Substitutions in a minibinder against ribosomal protein uL24

The starting design is a helical minibinder of 82 residues that rests its second and third helices against bacterial uL24, a protein of the large ribosomal subunit. Structures and outcomes alike are computed, not measured by experiment.

Target sequence: MALTKFKKGDTVQVITGKDKGKTGKVLEVAKNDFSIMVEGLGLVIKHRRPRKSNEKGQKLTRPTFFAQSKVMLVCSNCGKLSRVSIVTAENGEKSRVCKKCNRTV

Starting design: SKEKIKQVIEISEIIFENLNYRKNPDLKEDYEYFLEIKNNPELGEDEQLEELLEIVYGLFIEAPKDKSVRFMKKIVEEIRAQ

The predicted pose of the binder on its target:
Amino acid sequence: MALTKFKKGDTVQVITGKDKGKTGKVLEVAKNDFSIMVEGLGLVIKHRRPRKSNEKGQKLTRPTFFAQSKVMLVCSNCGKLSRVSIVTAENGEKSRVCKKCNRTV
Amino acid sequence: SKEKIKQVIEISEIIFENLNYRKNPDLKEDYEYFLEIKNNPELGEDEQLEELLEIVYGLFIEAPKDKSVRFMKKIVEEIRAQ
């Protein structure tokens, strides 16, 4: 598997949308869909549609995957919001680098 | 590949125009980043494609019910499968 920009356990902050400014830890990464699930964020209220007049709907709150482009890493080294780059060394090894402090994260 | 990169760039530009990015500050910021990735000669092909896909998938999530977005998503998925 190629190295991903976000990993389970990363602290991220939402930079756009209704959750802008909120932070949380990454719970899951859906690499193929470029989306992440973050603790306490991206919650969706779902209502199961009544099929019959005597049936009541259900209200569910659960986290969902949302676009990883909507977050930035809270860098563990410098503490700043940063985009992450994947850097390939001369020996072919890939690492995640904070664009603000240039340290491996 | 360079052909996949060109196709994703073209699709991304169509989507940005259809969503009228100039009147949406968040989309305008996304478009500026898209241009940085599109025009960066220092990116490897795999890295550039990955960044472009991240951007365009963000657009799919932002406007999931838009008819042209749904159509373009299918095309991007076919490009990735090649």

On binder helix 2, D26 hydrogen-bonds to target T16, D30 forms a salt bridge with target K70, and Y33 lies against target R83. On helix 3, E50, L53, E54 and Y57 gather around target F34, while E51 and E54 pair with target K5. Further along, binder I61 meets target A67 and binder E62 pairs with target K70. From helix 4, R80 reaches target F34 and the backbone of N32. Substitutions always refer to the binder, and each variant is made from, and compared with, the best design so far.

1. What happens when E50W, L53W and R80Y are made together? Result: Predicted affinity is lower. All three original side chains touch target F34, and the variant cannot be placed reliably on the target. Three aromatic replacements may crowd that patch, but their separate effects are unknown.

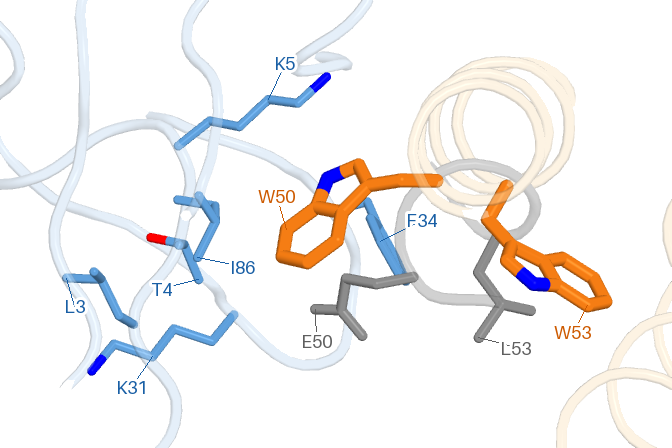
E50W and L53W near target K5, F34 and I86, with old side chains gray, new ones orange and target residues blue. These views use one predicted model apiece and draw its polar contacts as dashes; a bond that most other predictions lack is treated as absent in the text.

2. How does E54I, on helix 3, fare? Result: Predicted binding is essentially unchanged, and the substitution is not kept. Isoleucine retains the contacts with target F34, Q68 and S69 but gives up the salt bridge to K5, while binder E50 leaves target F34. Nonpolar packing may roughly repay those losses.

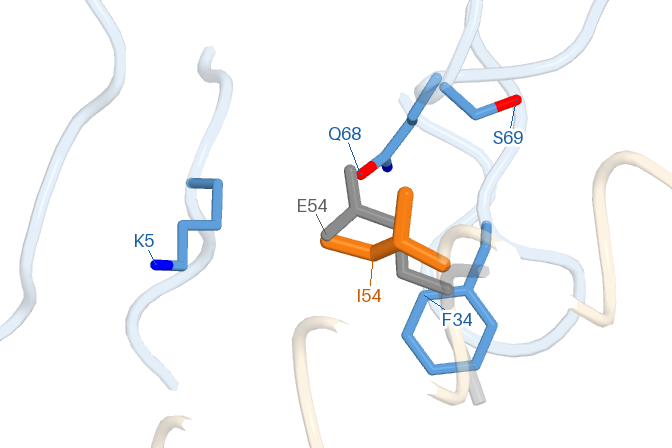
E54I among target K5, F34, Q68 and S69.

3. What does D26Q do on helix 2? Result: The variant comes out about level in the prediction, so the starting design stays. Aspartate's hydrogen bond to target T16 gives way to glutamine resting against target G17, apparently an even exchange on this loop.

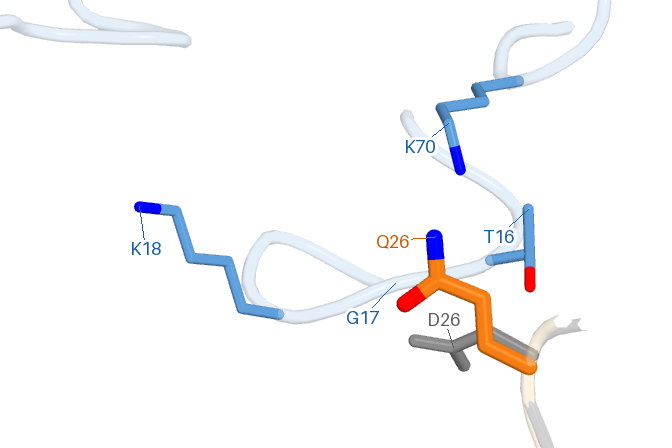
D26Q near target T16, G17, K18 and K70, with the old binder overlaid on the new pose.

4. What follows from combining E29I, E47D and E51D? Result: Predicted affinity is far higher, and all three are carried forward. Neither E29 nor E47 has a steady partner, whereas I29 lies against target T16 and D47 grazes target I86. D51 preserves the salt bridge to target K5. Elsewhere, binder D26 gains packing with target T16 and a hydrogen bond to the G17 backbone, binder Y33 gains a hydrogen bond to target K5, and binder Y57 leaves target D33. Isoleucine plausibly suits threonine's methyl group, and shorter acids may allow a closer fit, but this comparison cannot divide the credit.

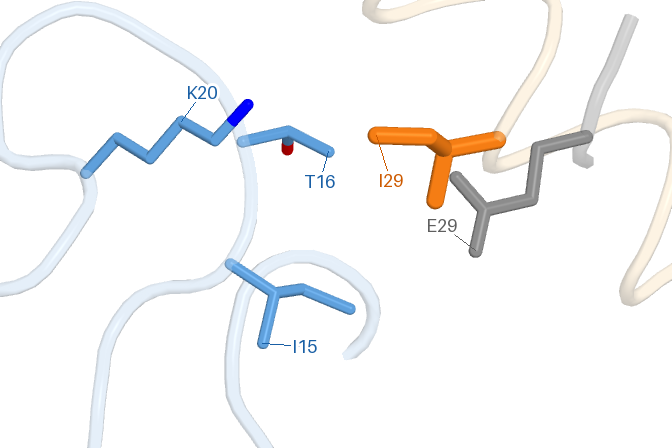
E29I beside target I15, T16 and K20.

5. How does Y33Q compare? Result: It is predicted to bind more weakly. Tyrosine hydrogen-bonds to target K5 and lies against R83, while the smaller glutamine only brushes target I15, S69 and R83. Losing firm contacts without replacement probably explains the decline.

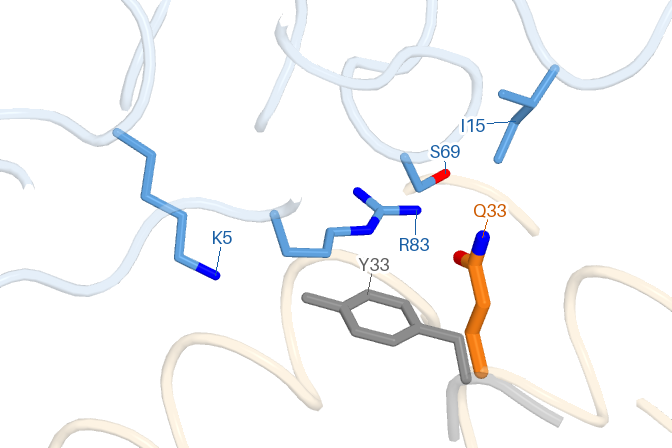
Y33Q with target K5, I15, S69 and R83.

6. What is the effect of D47V on helix 3? Result: Predicted binding is greatly reduced, and no dependable bound arrangement emerges. The aspartate's faint contact with target I86 does not explain so large a change. Its charge may matter near this basic surface.

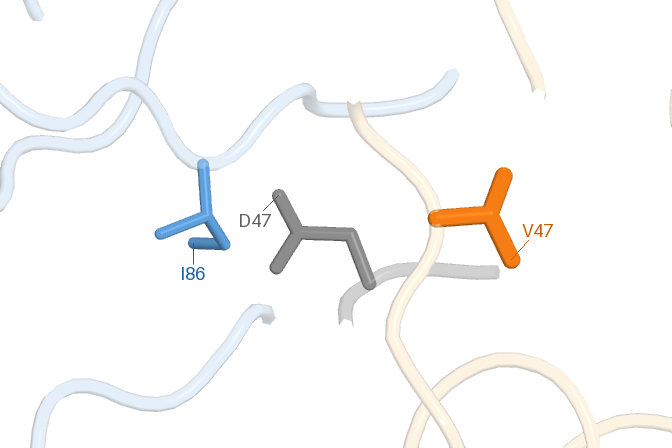
D47V beside target I86, with the variant overlaid on the earlier design's pose.

7. Where does a variant with I14Q, I29E and R80M rank? Result: It comes out far behind in the prediction, and its position on the target is uncertain. Binder I14, on helix 1, has no steady target contact, but I29 covers target T16 and R80 engages target N32 and F34. Weakening two separate patches may be responsible, although an effect on the binder's fold is also possible.

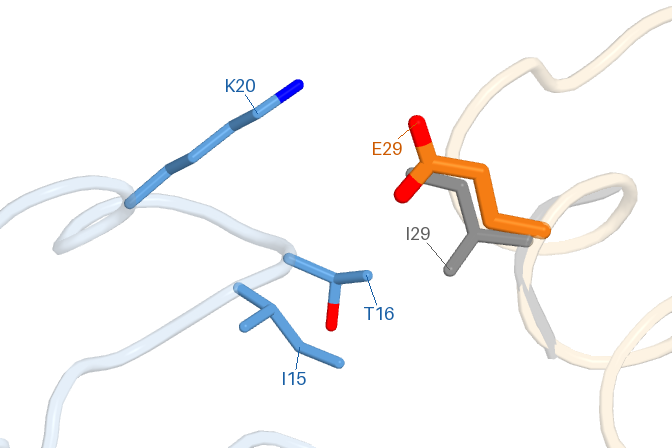
I29E near target I15, T16 and K20, with the variant overlaid on the earlier design's pose.

8. What happens with D26T? Result: The variant is inferior by the score. Threonine still touches target T16 but lacks aspartate's hydrogen bond to the backbone of target G17. A carboxylate may suit this loop better, though glutamine's tolerance in the starting design suggests that it is not always needed.

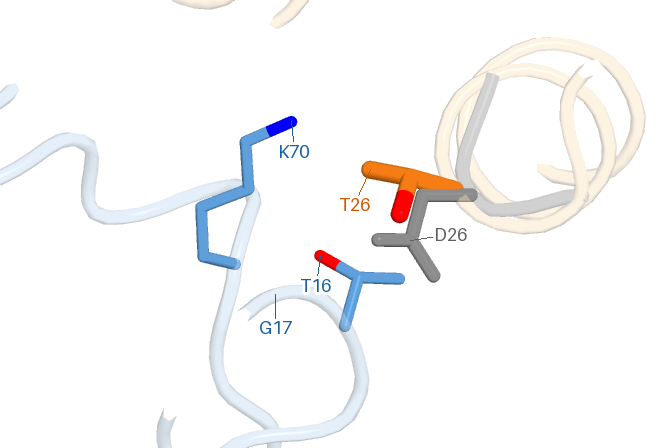
D26T near target T16, G17 and K70.

9. How does R80M fare alone? Result: Predicted affinity is lower. Arginine hydrogen-bonds to both the backbone and side chain of target N32 and leans on F34, whereas methionine makes no lasting contact. Arginine's reach and hydrogen-bond donors appear useful here, and their loss may account for part of the outcome of variant 7.

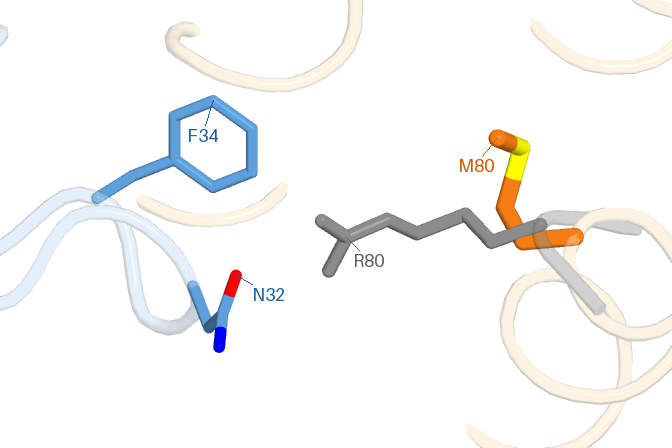
R80M beside target N32 and F34.

10. What does E54I do in the best design so far? Result: Predicted binding is improved, and I54 is carried forward. Glutamate's salt bridge to target K5 and hydrogen bond to Q68 disappear, but isoleucine nestles among target K5, F34, Q68 and S69. Target K5 now pairs with binder D47 and touches binder E50, while losing its hydrogen bond to binder Y33. Binder Y57 regains target D33. Unlike in variant 2, D47 is available to take over the lysine, which may turn the nonpolar packing into a net gain.

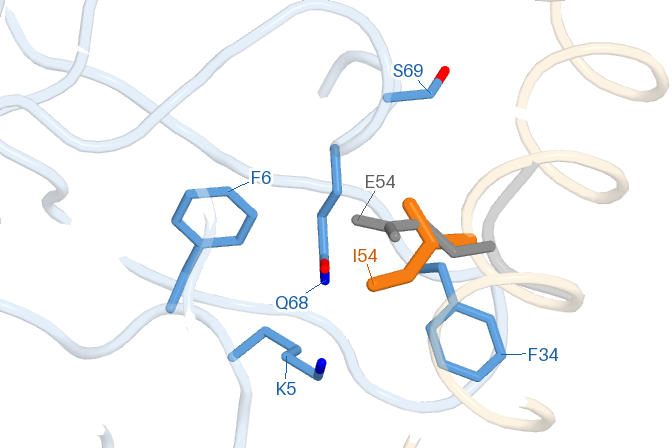
E54I among target K5, F6, F34, Q68 and S69.

11. What is the effect of E50H? Result: Predicted affinity is about the same, and E50 stays. Glutamate touches target K5; histidine also touches target L3 and F34 and hydrogen-bonds to the L3 backbone. The added contacts bring no clear benefit, perhaps because a negative charge near the lysine is lost.

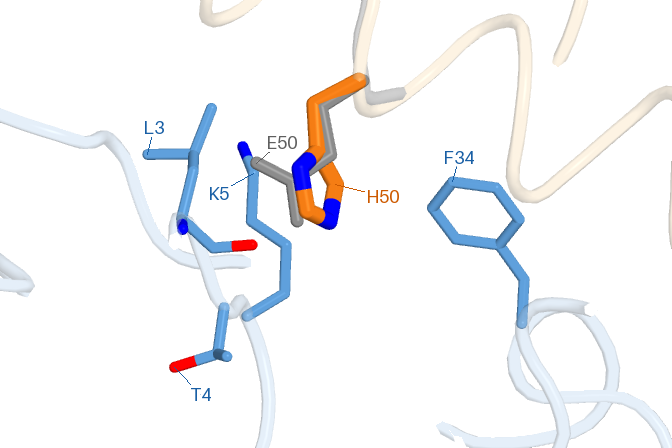
E50H with target L3, T4, K5 and F34.

12. How does Y33Q fare in the best design so far? Result: The variant is predicted to bind more tightly, and Q33 is carried forward. Glutamine hydrogen-bonds to target R83, which tyrosine only rests against. Binder E36 gains a salt bridge to that arginine, binder I37 settles against it, and binder D51 pairs with target K99. Binder Y57 loses target D33, and binder R80 loses its bond to the target N32 backbone. In contrast to variant 5, the tyrosine has no bond to target K5 left to lose, and a smaller side chain may let helix 2 close around the arginine.

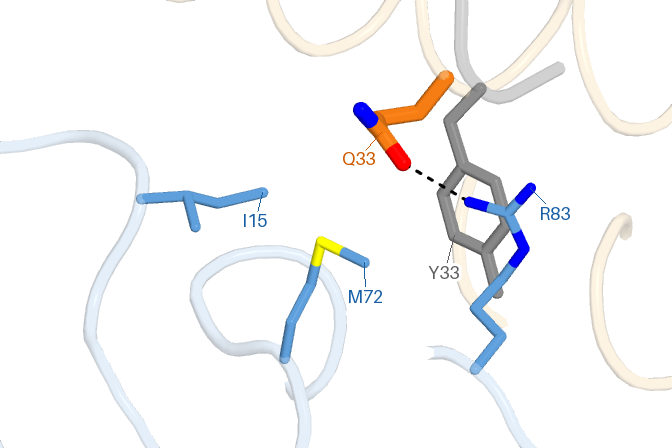
Y33Q near target I15, M72 and R83.

13. What follows from G58Y on helix 3? Result: Predicted affinity is far lower, with no reliable placement of the binder. Glycine sits just within reach of target A67 and S69, so there is probably no room for an aromatic ring.

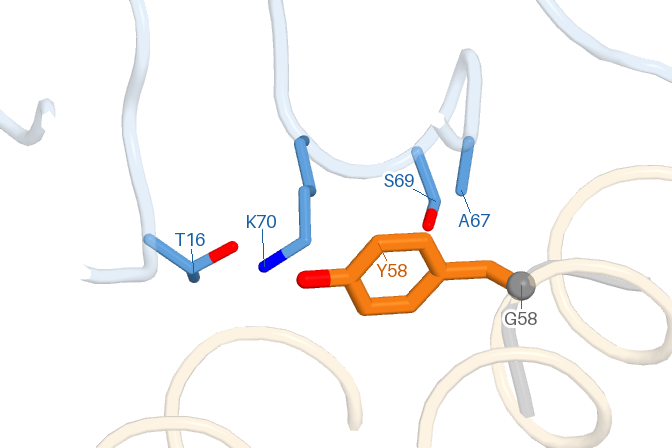
G58Y near target T16, A67, S69 and K70, with the variant overlaid on the earlier design's pose.

14. Where does Q33R rank? Result: It comes out behind in the prediction. The new arginine touches target I15 and hydrogen-bonds to the S69 backbone, but target R83 loses its bond to binder position 33 and its contact with binder I37. New links from binder D51 to target R83 and from binder R80 to the target N32 backbone do not compensate. A long, positive side chain may be a poor neighbor for the target's arginine.

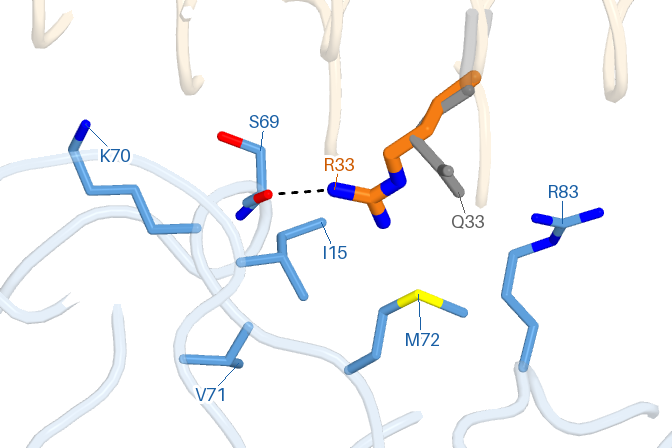
Q33R with target I15, S69, M72 and R83.

15. What does I61A do? Result: Predicted binding is effectively unchanged, and I61 stays. Alanine loses isoleucine's contact with target A67, and binder E62 parts from target K70. Meanwhile, binder Y57 regains target D33 and binder R80 regains the target N32 backbone. These shifts may cancel, or the lost contacts may contribute little.

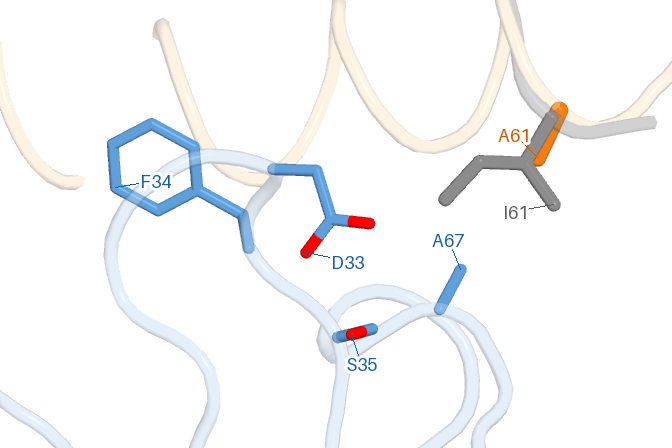
I61A near target D33, F34, S35 and A67.

16. What happens when I37E, I54H and Y57K are combined? Result: The variant is far inferior by the score, and its binding geometry is unresolved. Beforehand, binder I37 touches target R83, while binder I54 and Y57 both meet target F34, with I54 also reaching target K5, Q68 and S69. Polar or charged replacements probably disrupt this packing, but no single substitution can be blamed.

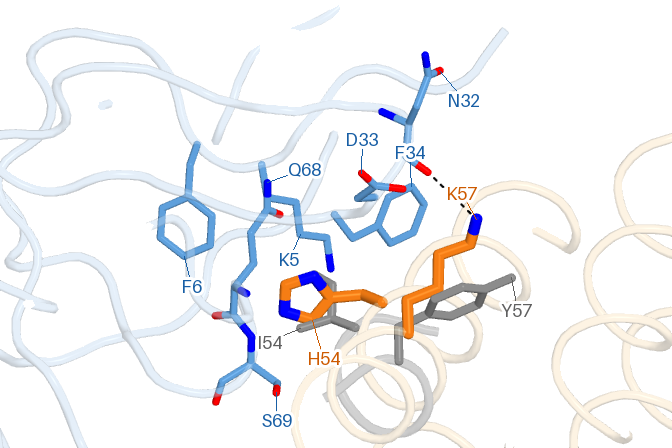
I54H and Y57K among target K5, D33, F34, Q68 and S69.

17. How does G58D compare? Result: It is predicted to bind much more weakly, and no trustworthy complex emerges. Aspartate is smaller than tyrosine and chemically very different, yet fares similarly. This suggests that the gap at target A67 and S69, which glycine just skims, leaves little space for a side chain.

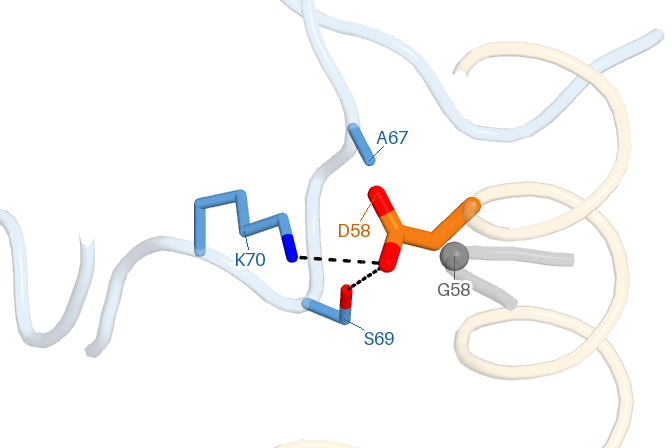
G58D beside target A67, S69 and K70.

18. What is the effect of D51E? Result: Predicted binding is sharply reduced. Aspartate bridges target K5 and K99, whereas glutamate engages only K5. Binder I37 also leaves target R83 and binder D47 leaves target S85, although binder R80 regains the target N32 backbone. Since the charge is the same, the extra length probably upsets the fit, which supports a contribution from E51D in variant 4.

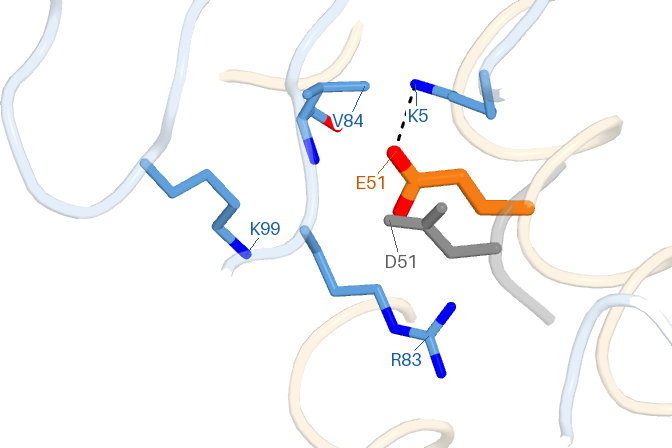
D51E with target K5, R83, V84 and K99.

The best design overall is variant 12, which carries E29I, Y33Q, E47D, E51D and E54I. Its predicted affinity is far higher than that of the starting design, and its interface is modelled with confidence.

Final design: SKEKIKQVIEISEIIFENLNYRKNPDLKIDYEQFLEIKNNPELGEDDQLEDLLIIVYGLFIEAPKDKSVRFMKKIVEEIRAQ

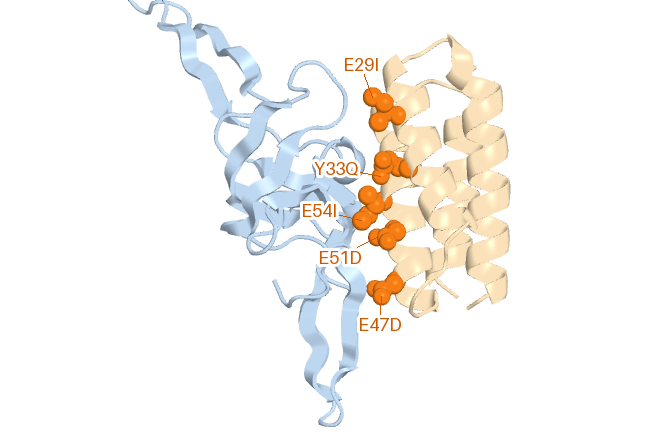
The whole final complex, with the target pale blue, the binder pale orange and side chains that differ from the start as orange spheres.

Against this target, the predictions favor a nonpolar center flanked by well-placed acids. On binder helix 3, L53, I54 and Y57 cover target F34, while short aspartates serve the lysines: binder D47 pairs with target K5, and binder D51 with target K5 and K99. On helix 2, D26 and I29 fit the target loop at T16 and G17, and binder Q33, E36 and I37 offer target R83 a hydrogen bond, an opposite charge and a nonpolar surface. Arginine is preferred to methionine at binder position 80, beside target F34. Context matters, since binder I54 and Q33 each come out ahead only after other substitutions are in place.

The predictions tolerate histidine at binder position 50 and alanine at 61. They disfavor tyrosine or aspartate in place of glycine at 58, the longer acid at 51, valine at 47, threonine at 26 and arginine at 33, as well as the combinations that put several large rings, or polar and charged side chains, around target F34.